# Tuning a minibinder against an Asgard GTP-binding protein

The target was a GTP-binding protein from the Asgard group.

Target sequence: MPKVKKVSIMGLPGVGKSTLIKMLTGQNIPYDYVPTVALDFADAQIGEYKVSLWDLGGQDQFRFMWDSFLPGTNTILLVTDSSRDGVQQTRELVRKYSNLNGTKLLVIANKQDLPDSLSPSEVESITGVETHGLVAVDSNSRQTLFKILEHQFSS

Starting binder: MKYDIYMEVREISPNKYLLHILFIDKETKEEKTAEGRIDKSQESVIELLEWMRENTGVKKIKKIIEN

Here is the predicted structure of the unmutated complex.
């Protein structure tokens, strides 16, 4: 039985999902951003787990398909740009997707280097979901993210 | 499930595939399309497509290989 873990990455347009994907895969994003592309699929190795990454397009025109592709997801990584408006919209997505059976939901508070970004604690308070901050692609942030995900996979 | 889903998968280079998806609303028969990209080994793509067939309402997958 394969130990493949499906991780779905979601977020509003412009939140910086590419930074998270680069960190998870250890590679530069393999494709240029194309507005008509709704889905990107990649592999990652996180500790002992083979991970199938499903990057679900965040534009309004593509949200209709999310419910079709979320079943079987072990962990959703819901990315926000940590702005007040962005976090409030992220709360709405949390309310819609927080109750999928067998699926864990984490918020990734991106852009923590910007002066107006809400802290991870503030984002967690607003969304009601375990939240982790993200600033840039580096080995320390990658190791931290891997430990977070390994905990989700082992639970 | 709301949609019947049909996929065409085309290899464009080693470990890279394009995906064209057709969604047909089961009640209204309205059609929508989307494109996807797959950056996976061939074995991993096979696993992905089998998983989709079992878990996402995908009805048919057509694989097209171009040189």
């Amino acid at each position: 039985m394969p130990k493949v873990k499906k991780v779905s990455i979601m977020g509003l347009p412009g939140v910086g999902k590419s930074t998270l994907i680069k960190m998870l895969t250890g590679q530069n994003i393999p494709y240029d951003y194309v507005p008509t592309v709704a889905l990107d699929f990649a592999d990652a190795q996180i500790g002992e787990y083979k991970v199938s990454l499903w990057d679900l397009g965040g534009q309004d025109q593509f949200r209709f398909m999310w419910d079709s592709f979320l079943p079987g997801t072990n962990t959703i990584l819901l990315v926000t740009d940590s702005s007040r408006d962005g976090v409030q919209q992220t709360r709405e997505l949390v309310r819609k997707y927080s109750n999928l059976n067998g699926t864990k939901l984490l918020v990734i508070a991106n852009k923590q280097d910007l002066p107006d970004s809400l802290s991870p604690s503030e984002v967690e308070s607003i969304t009601g979901v375990e939240t982790h901050g993200l600033v840039a692609v580096d080995s320390n942030s990658r190791q931290t993210l891997f430990k977070i995900l390994e905990h989700q996979f082992s639970s | 499930m709301k949609y019947d889903i049909y996929m065409e998968v085309r290899e464009i280079s080693p470990n890279k595939y394009l995906l064209h998806i057709l969604f047909i609303d089961k009640e209204t028969k309205e059609e929508k399309t989307a494109e996807g990209r797959i950056d996976k080994s061939q074995e991993s793509v096979i696993e992905l497509l089998e998983w989709m067939r079992e878990n996402t309402g995908v009805k048919k997958i057509k694989k097209i290989i171009e040189n």

All structures and outcomes here come from computational predictions of the interface, and none were measured.

## The binder's third strand and helix

The first mutant combined Arg37→Tyr and Glu47→Asp. Binder Arg37, on the third strand, lay against target Val37, formed a salt bridge with Asp40, and made backbone hydrogen bonds to Leu39 and Phe41. Binder Glu47, on the helix, paired with target Lys50.

I'd call this pair a predicted loser for binding, so the starting sequence remained the working design. Tyr37 kept the backbone bonds and touched target Pro30, but gave up Val37 and Asp40, while the shorter Asp47 found no lasting partner. Losing the salt bridges was a plausible cause, though this mutant could not apportion the blame.

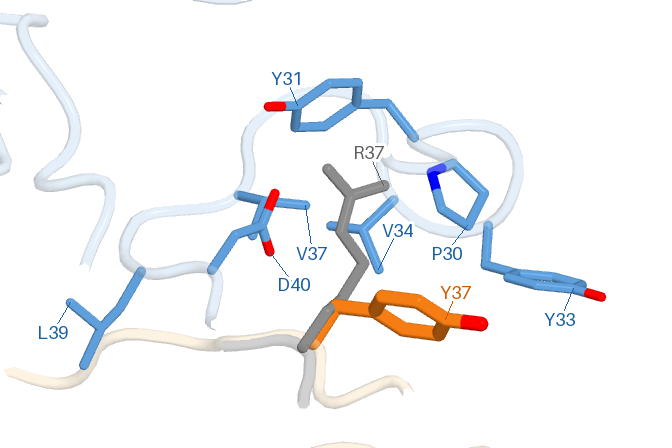
Arg37→Tyr near target Pro30, Val37 and Asp40, with the old side chain in gray, the new one in orange and target residues in blue. Throughout, dashed lines are the polar contacts of just the one model drawn; only those that persist from model to model count as bonds in the text.

Next came Glu35→Val on the same strand, where the glutamate's backbone bonded to target Ala38 and Leu39. Introduced into the working design, it produced no net change in predicted binding and was not kept. Val35 retained the Ala38 bond but not the one to Leu39. Since these were main-chain contacts, a strand-friendly valine could probably stand in reasonably well.

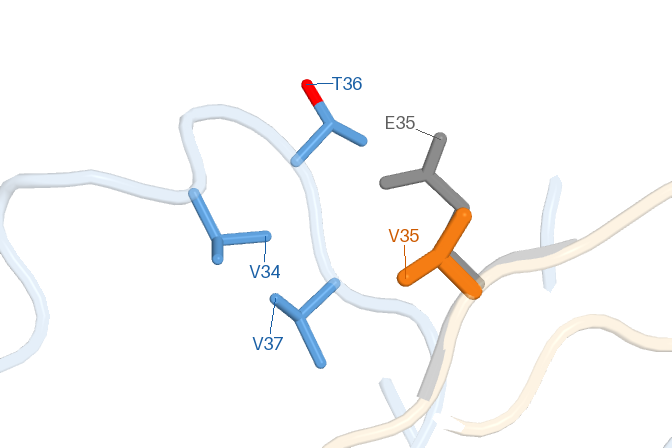
Glu35→Val beside target Val34, Thr36 and Val37.

Asp39→Glu and Leu48→Phe went in together. Binder Asp39 made a backbone hydrogen bond to target Phe41, and Leu48 reached from the helix onto Phe41 and Trp54. The pair left the binder's predicted hold looser and was dropped.

Glu39 lost the backbone bond and only grazed target Pro30. Phe48 still met both aromatic rings, and binder Thr56 picked up Trp54. However, binder Lys40 lost its hydrogen bond to target Ser52, and binder Trp51 came away from Pro71 and Gly72. The bulkier ring may have nudged the helix, but either substitution could have been responsible.

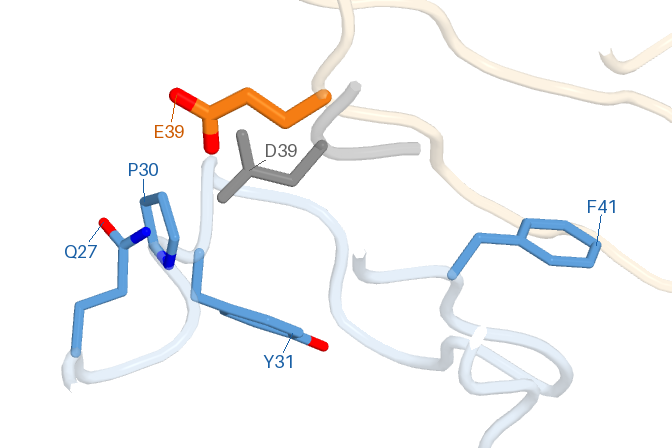
Asp39→Glu with target Gln27, Pro30, Tyr31 and Phe41.

## Around the target's aromatic patch

Thr56→Asn changed the loop after the binder's helix, where threonine rested on target Phe69. Put simply, it made the binder stick more tightly in the prediction, and this mutant became the working design.

Asn56 kept Phe69, added packing against Trp54, and hydrogen bonded to the backbone of target Ser68. Elsewhere, binder Glu35 gained a hydrogen bond to target Thr36, while Trp51 lost Pro71. The asparagine amide probably reached a backbone group that threonine's short, branched side chain could not.

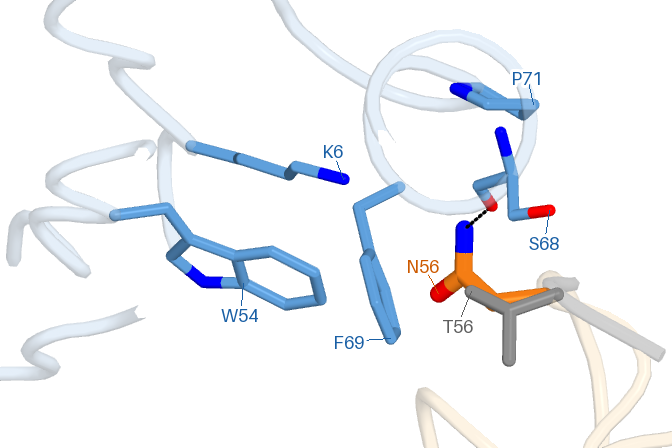
Thr56→Asn among target Trp54, Ser68, Phe69 and Pro71.

Ile38→Leu altered a third-strand residue that sat against target Phe41. I'd call it a loser for computed binding, and Ile38 stayed.

Leu38 still touched Phe41, and binder Ile21 gained Phe69. But hydrogen bonds disappeared on both sides of the substitution: from binder Glu35 to target Thr36, from Asp39 to the Phe41 backbone, and from Lys40 to the Ala42 backbone. Beta-branched isoleucine favors an extended chain, so it may have been holding this strand in shape for pairing.

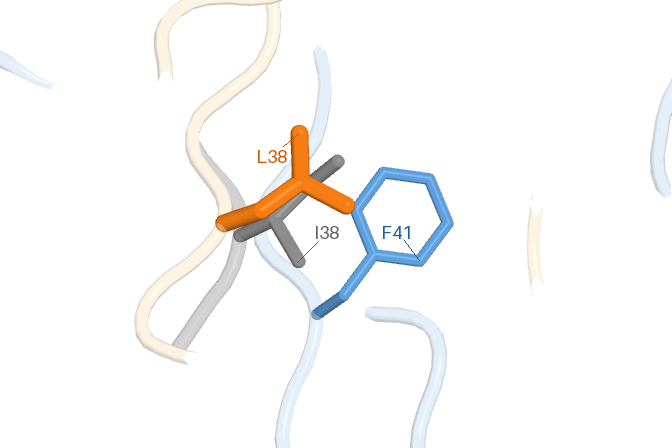
Ile38→Leu next to target Phe41.

Trp51→Phe trimmed a helix residue that contacted target Lys6, Trp54 and Gly72. In the working design it produced a gain in predicted binding, and it was carried forward with Asn56. Phe51 touched the same residues, so the contacts alone did not explain the gain. My guess is that the smaller ring fitted more comfortably between the lysine's aliphatic stem and the target's tryptophan.

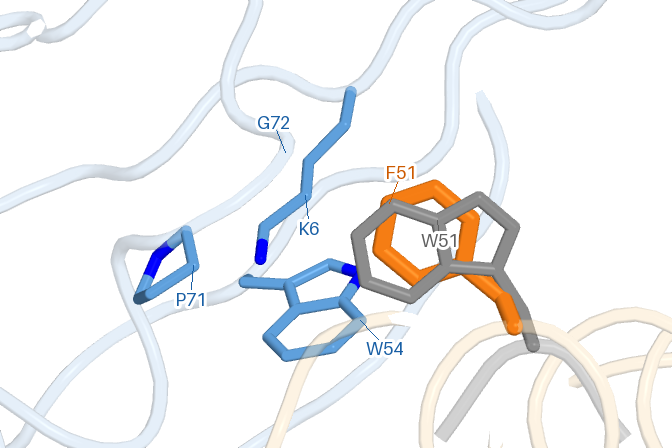
Trp51→Phe with target Lys6, Trp54, Pro71 and Gly72.

## The second strand and the end of the helix

Lys16→Tyr replaced a second-strand residue that had no persistent contact with the target. It left the modelled hold far looser and was rejected.

Tyr16 made no persistent contact either, yet the binder shifted on the target. Binder Arg37 lost its packing on target Tyr31 and Val37, and binder Met1 left Pro71, while Gln42 met Phe41 and Ile21 met Phe69. The loss presumably reflected that repositioning, though why tyrosine caused it was unclear.

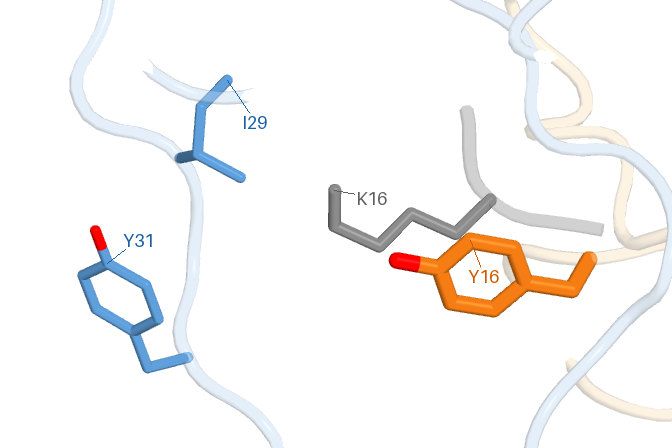
Lys16→Tyr with target Ile29 and Tyr31.

Another mutant paired Phe23→Leu with Glu47→Ser. Binder Phe23, on the second strand, covered target Phe64, Met65 and Phe69, and Glu47 had its salt bridge to Lys50. In short, the binder was predicted to stick about as before, and neither substitution was adopted.

Leu23 held Phe64 and Met65 but lost Phe69, and Ser47 had no regular partner. Meanwhile binder Ile5 met Phe69, and Ile21 and Ala34 met Met65. Neighboring hydrophobic side chains seemed able to make up for the missing ring.

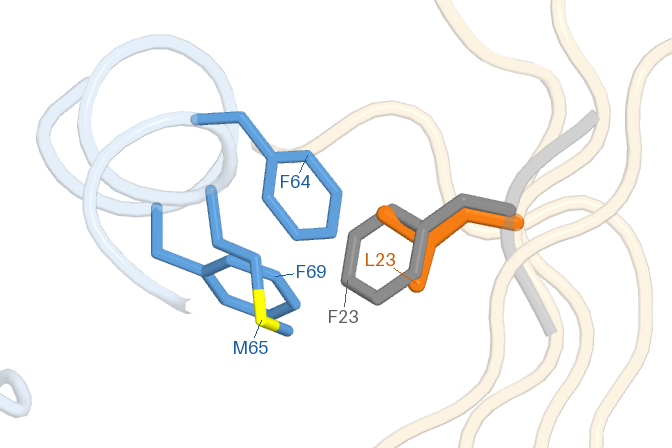
Phe23→Leu facing target Phe64, Met65 and Phe69.

Asn55→His sat at the end of the helix, where asparagine only brushed target Pro71 and Gly72. I'd call it neutral for predicted binding, and it was not kept. His55 brushed the same loop just as lightly, probably too peripheral for the ring to add anything.

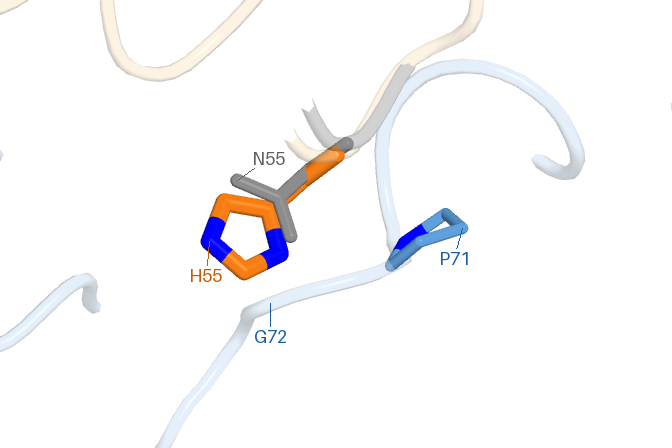
Asn55→His near target Pro71 and Gly72.

## Along the paired strands

Gly36→Ala and Asp39→Tyr were combined on the third strand. Binder Gly36 had only glancing contact with target Val37 and Leu39, and Asp39 made its backbone bond to Phe41. Together they produced no net change in computed binding, so the working design stood.

Ala36 packed against target Leu39 and Phe41. Tyr39 preserved the backbone bond and lay against Ile29, Tyr31 and Asp40. Binder Ile21 gained Phe69 and Ala34 gained Phe62, but Leu19 lost Phe41. The new methyl may have displaced existing packing, offsetting what was added.

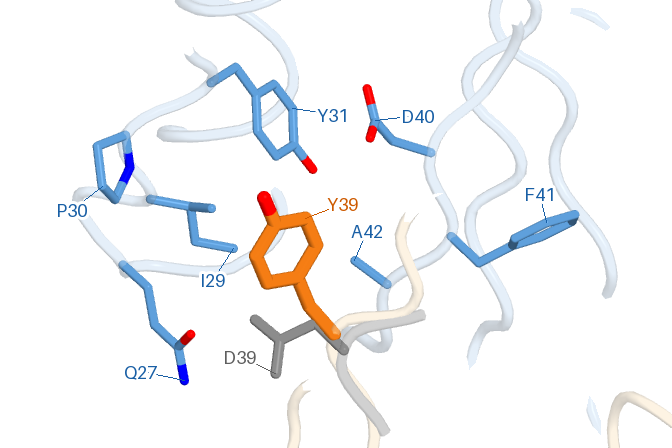
Asp39→Tyr, from the mutant with Gly36→Ala, among target Ile29, Tyr31, Asp40 and Phe41.

Asp39→Tyr was then paired with Lys63→Leu. Asp39 again started with just its backbone bond to target Phe41, while binder Lys63, on the fourth strand, had no regular target contact. This combination left the predicted hold tighter, and both substitutions joined the working design.

Tyr39 kept the backbone bond and packed on target Ile29, while Leu63 made no lasting contact. Binder Ile21 gained Phe69, and Arg37 lost Tyr31. An aromatic ring against isoleucine was an appealing explanation, but tyrosine was never tested alone and its other pairing had been neutral. Leu63 could have contributed through the binder's own fold.

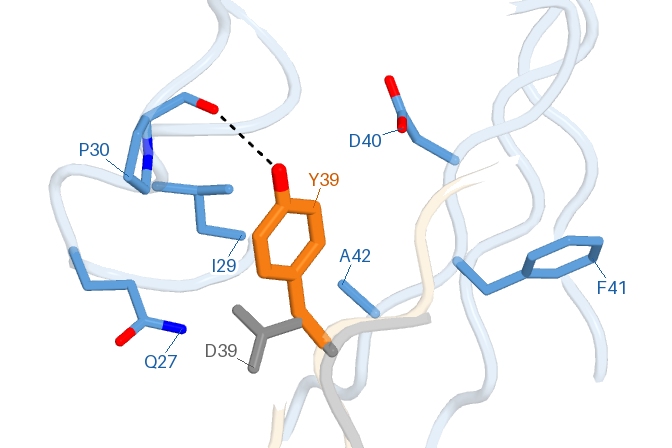
Asp39→Tyr, from the mutant with Lys63→Leu, near target Ile29, Pro30, Asp40 and Phe41.

## The helix surface and the N-terminus

Glu47→Gln, on its own, removed the charge that paired with target Lys50. Put simply, the binder was expected to stick much as before, and Glu47 stayed. Gln47 had no steady partner, which suggested that the salt bridge was worth little, as is common for charge pairs near solvent. It also made Arg37→Tyr the likelier culprit in the first mutant, although aspartate at 47 was never tested separately.

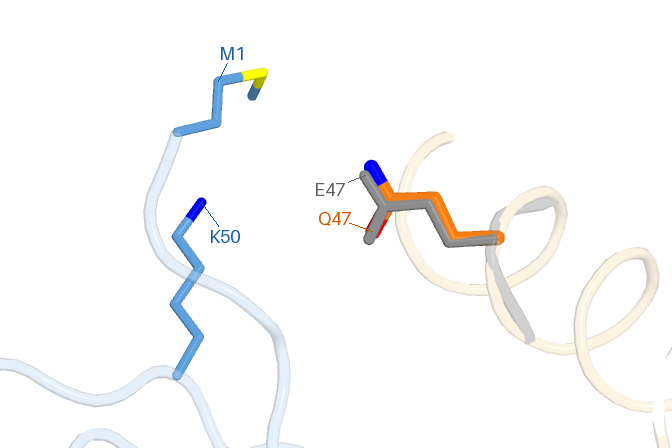
Glu47→Gln near target Met1 and Lys50.

Met1→Pro changed the binder's first residue, which had no stable contact in this working design. I'd call it neutral for modelled binding, and it was set aside. Pro1 did not engage the target either, and a chain end probably tolerated proline's restricted backbone easily.

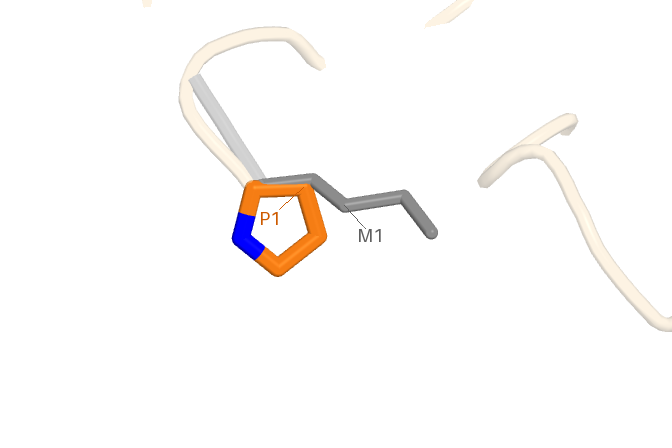
Met1→Pro, with no target residue close enough to draw.

Arg53→Leu replaced a helix residue that likewise lacked a steady target partner. It produced no appreciable change in predicted binding and was not retained. Leu53 stayed clear of the target, so its hydrophobic surface apparently had nothing there to bury against.

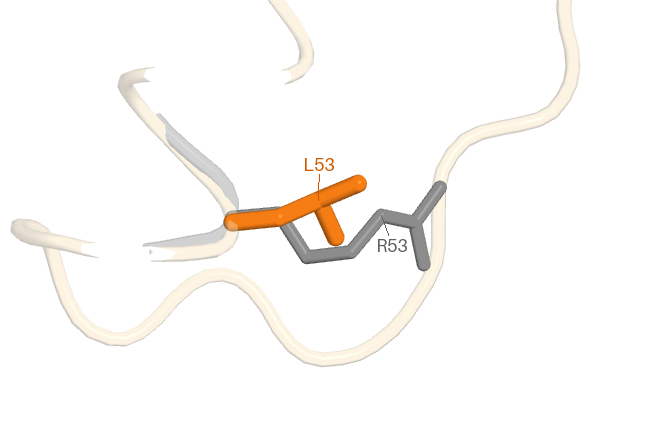
Arg53→Leu, with no target residue within drawing range.

## Around target Phe41

Glu35→His returned to the third strand, where glutamate now made a backbone bond to target Ala38. It left the predicted hold much looser and was discarded.

His35 lost that bond, instead hydrogen bonding to the Leu39 backbone and packing on Phe41, while binder Ile21 lost Phe69. Valine had preserved the Ala38 bond and been tolerated, so the damage more likely came from histidine disturbing the strand pairing than from removing the negative charge.

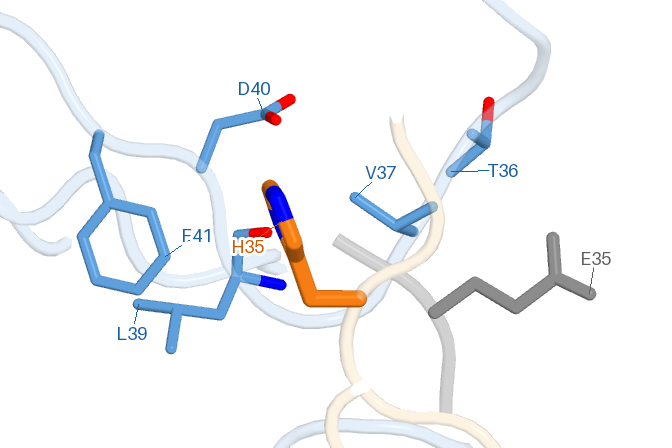
Glu35→His with target Thr36, Val37, Leu39 and Phe41.

Leu48→Pro targeted the helix residue resting on target Phe41 and Trp54. Put plainly, the binder was predicted to stick far less tightly, and Leu48 stayed.

Pro48 kept Phe41 but lost Trp54. Binder Lys40 stopped packing on Phe41 and Ala42, Ile21 lost Phe69, and Glu47 came close to the like-charged target Asp43. New contacts from Met52 to Phe69 and from the Arg37 backbone to Asp40 did not compensate. Proline cannot donate a helical backbone hydrogen bond, so it probably distorted the helix as well as shortening the side chain.

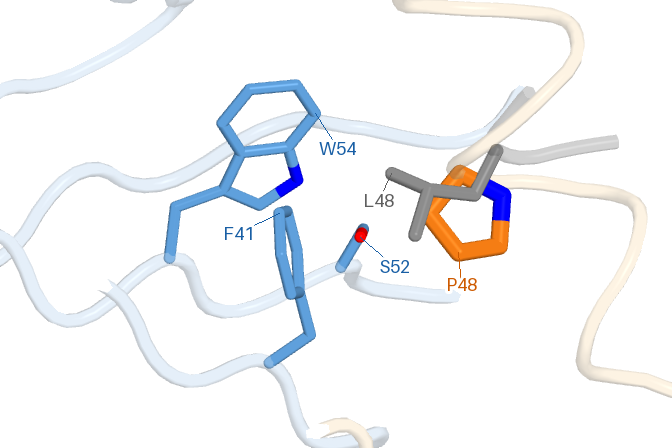
Leu48→Pro with target Phe41, Ser52 and Trp54.

Leu19→Met changed a second-strand residue that packed against target Phe41. I'd call it neutral for predicted binding, and it was not adopted. Met19 still reached Phe41, apparently a fair replacement of similar size. Binder Glu35 gained contacts with target Thr36 and Val37, while Ile21 lost Phe69.

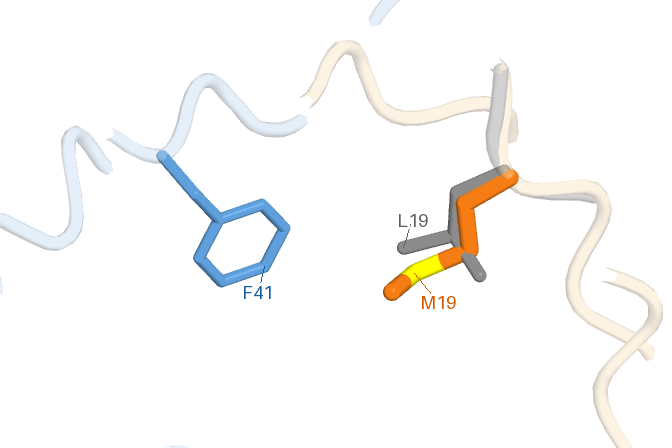
Leu19→Met beside target Phe41.

## What this target wants from a binder

The best design carried Asp39→Tyr, Trp51→Phe, Thr56→Asn and Lys63→Leu. It was predicted to bind far better than the start, with a confidently modelled interface.

Final binder: MKYDIYMEVREISPNKYLLHILFIDKETKEEKTAEGRIYKSQESVIELLEFMRENNGVKKIKLIIEN

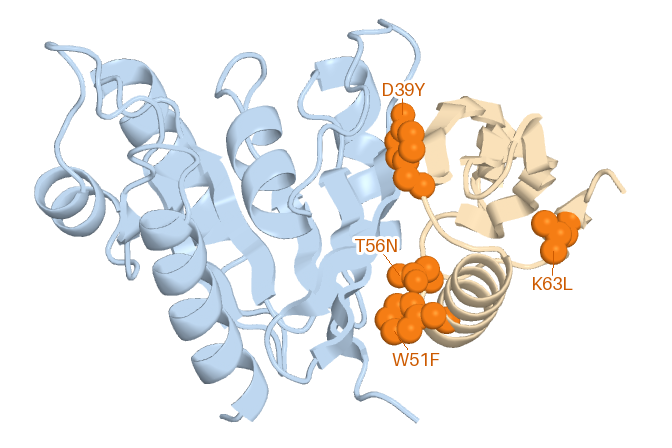
The whole final complex, with the target in pale blue, the binder in pale orange and the side chains that differ from the start as orange spheres.

The predictions favored a binder strand paired, backbone to backbone, with target Ala38, Leu39 and Phe41. Along it, they preferred isoleucine at binder position 38 and probably Arg37 opposite target Asp40. Tyr39 against target Ile29 belonged to the best design, though its benefit could not be separated from Leu63. Just past the strand, binder Lys40 and Ser44 supplied polar partners for target Asp43, but were never varied.

They also favored well-fitted hydrophobic cover. Binder Leu19, Ile38, Leu48 and Met52 surrounded target Phe41, with Leu48 and Met52 also reaching Trp54, where phenylalanine at 51 did better than tryptophan. Binder Tyr3, Met7, Ile21, Phe23 and Lys32 shared the patch formed by target Phe64, Met65 and Phe69. At its edge, asparagine at 56 combined packing with hydrogen bonds to the backbone of target Ser68 and, in the final model, Pro71.

The substitutions tried at binder positions 1, 19, 53 and 55 made little predicted difference, and neither did neutralizing Glu47. The predictions argued against leucine at 38, and strongly against proline at 48, histidine at 35 and tyrosine at 16, even though position 16 had no steady contact with the target.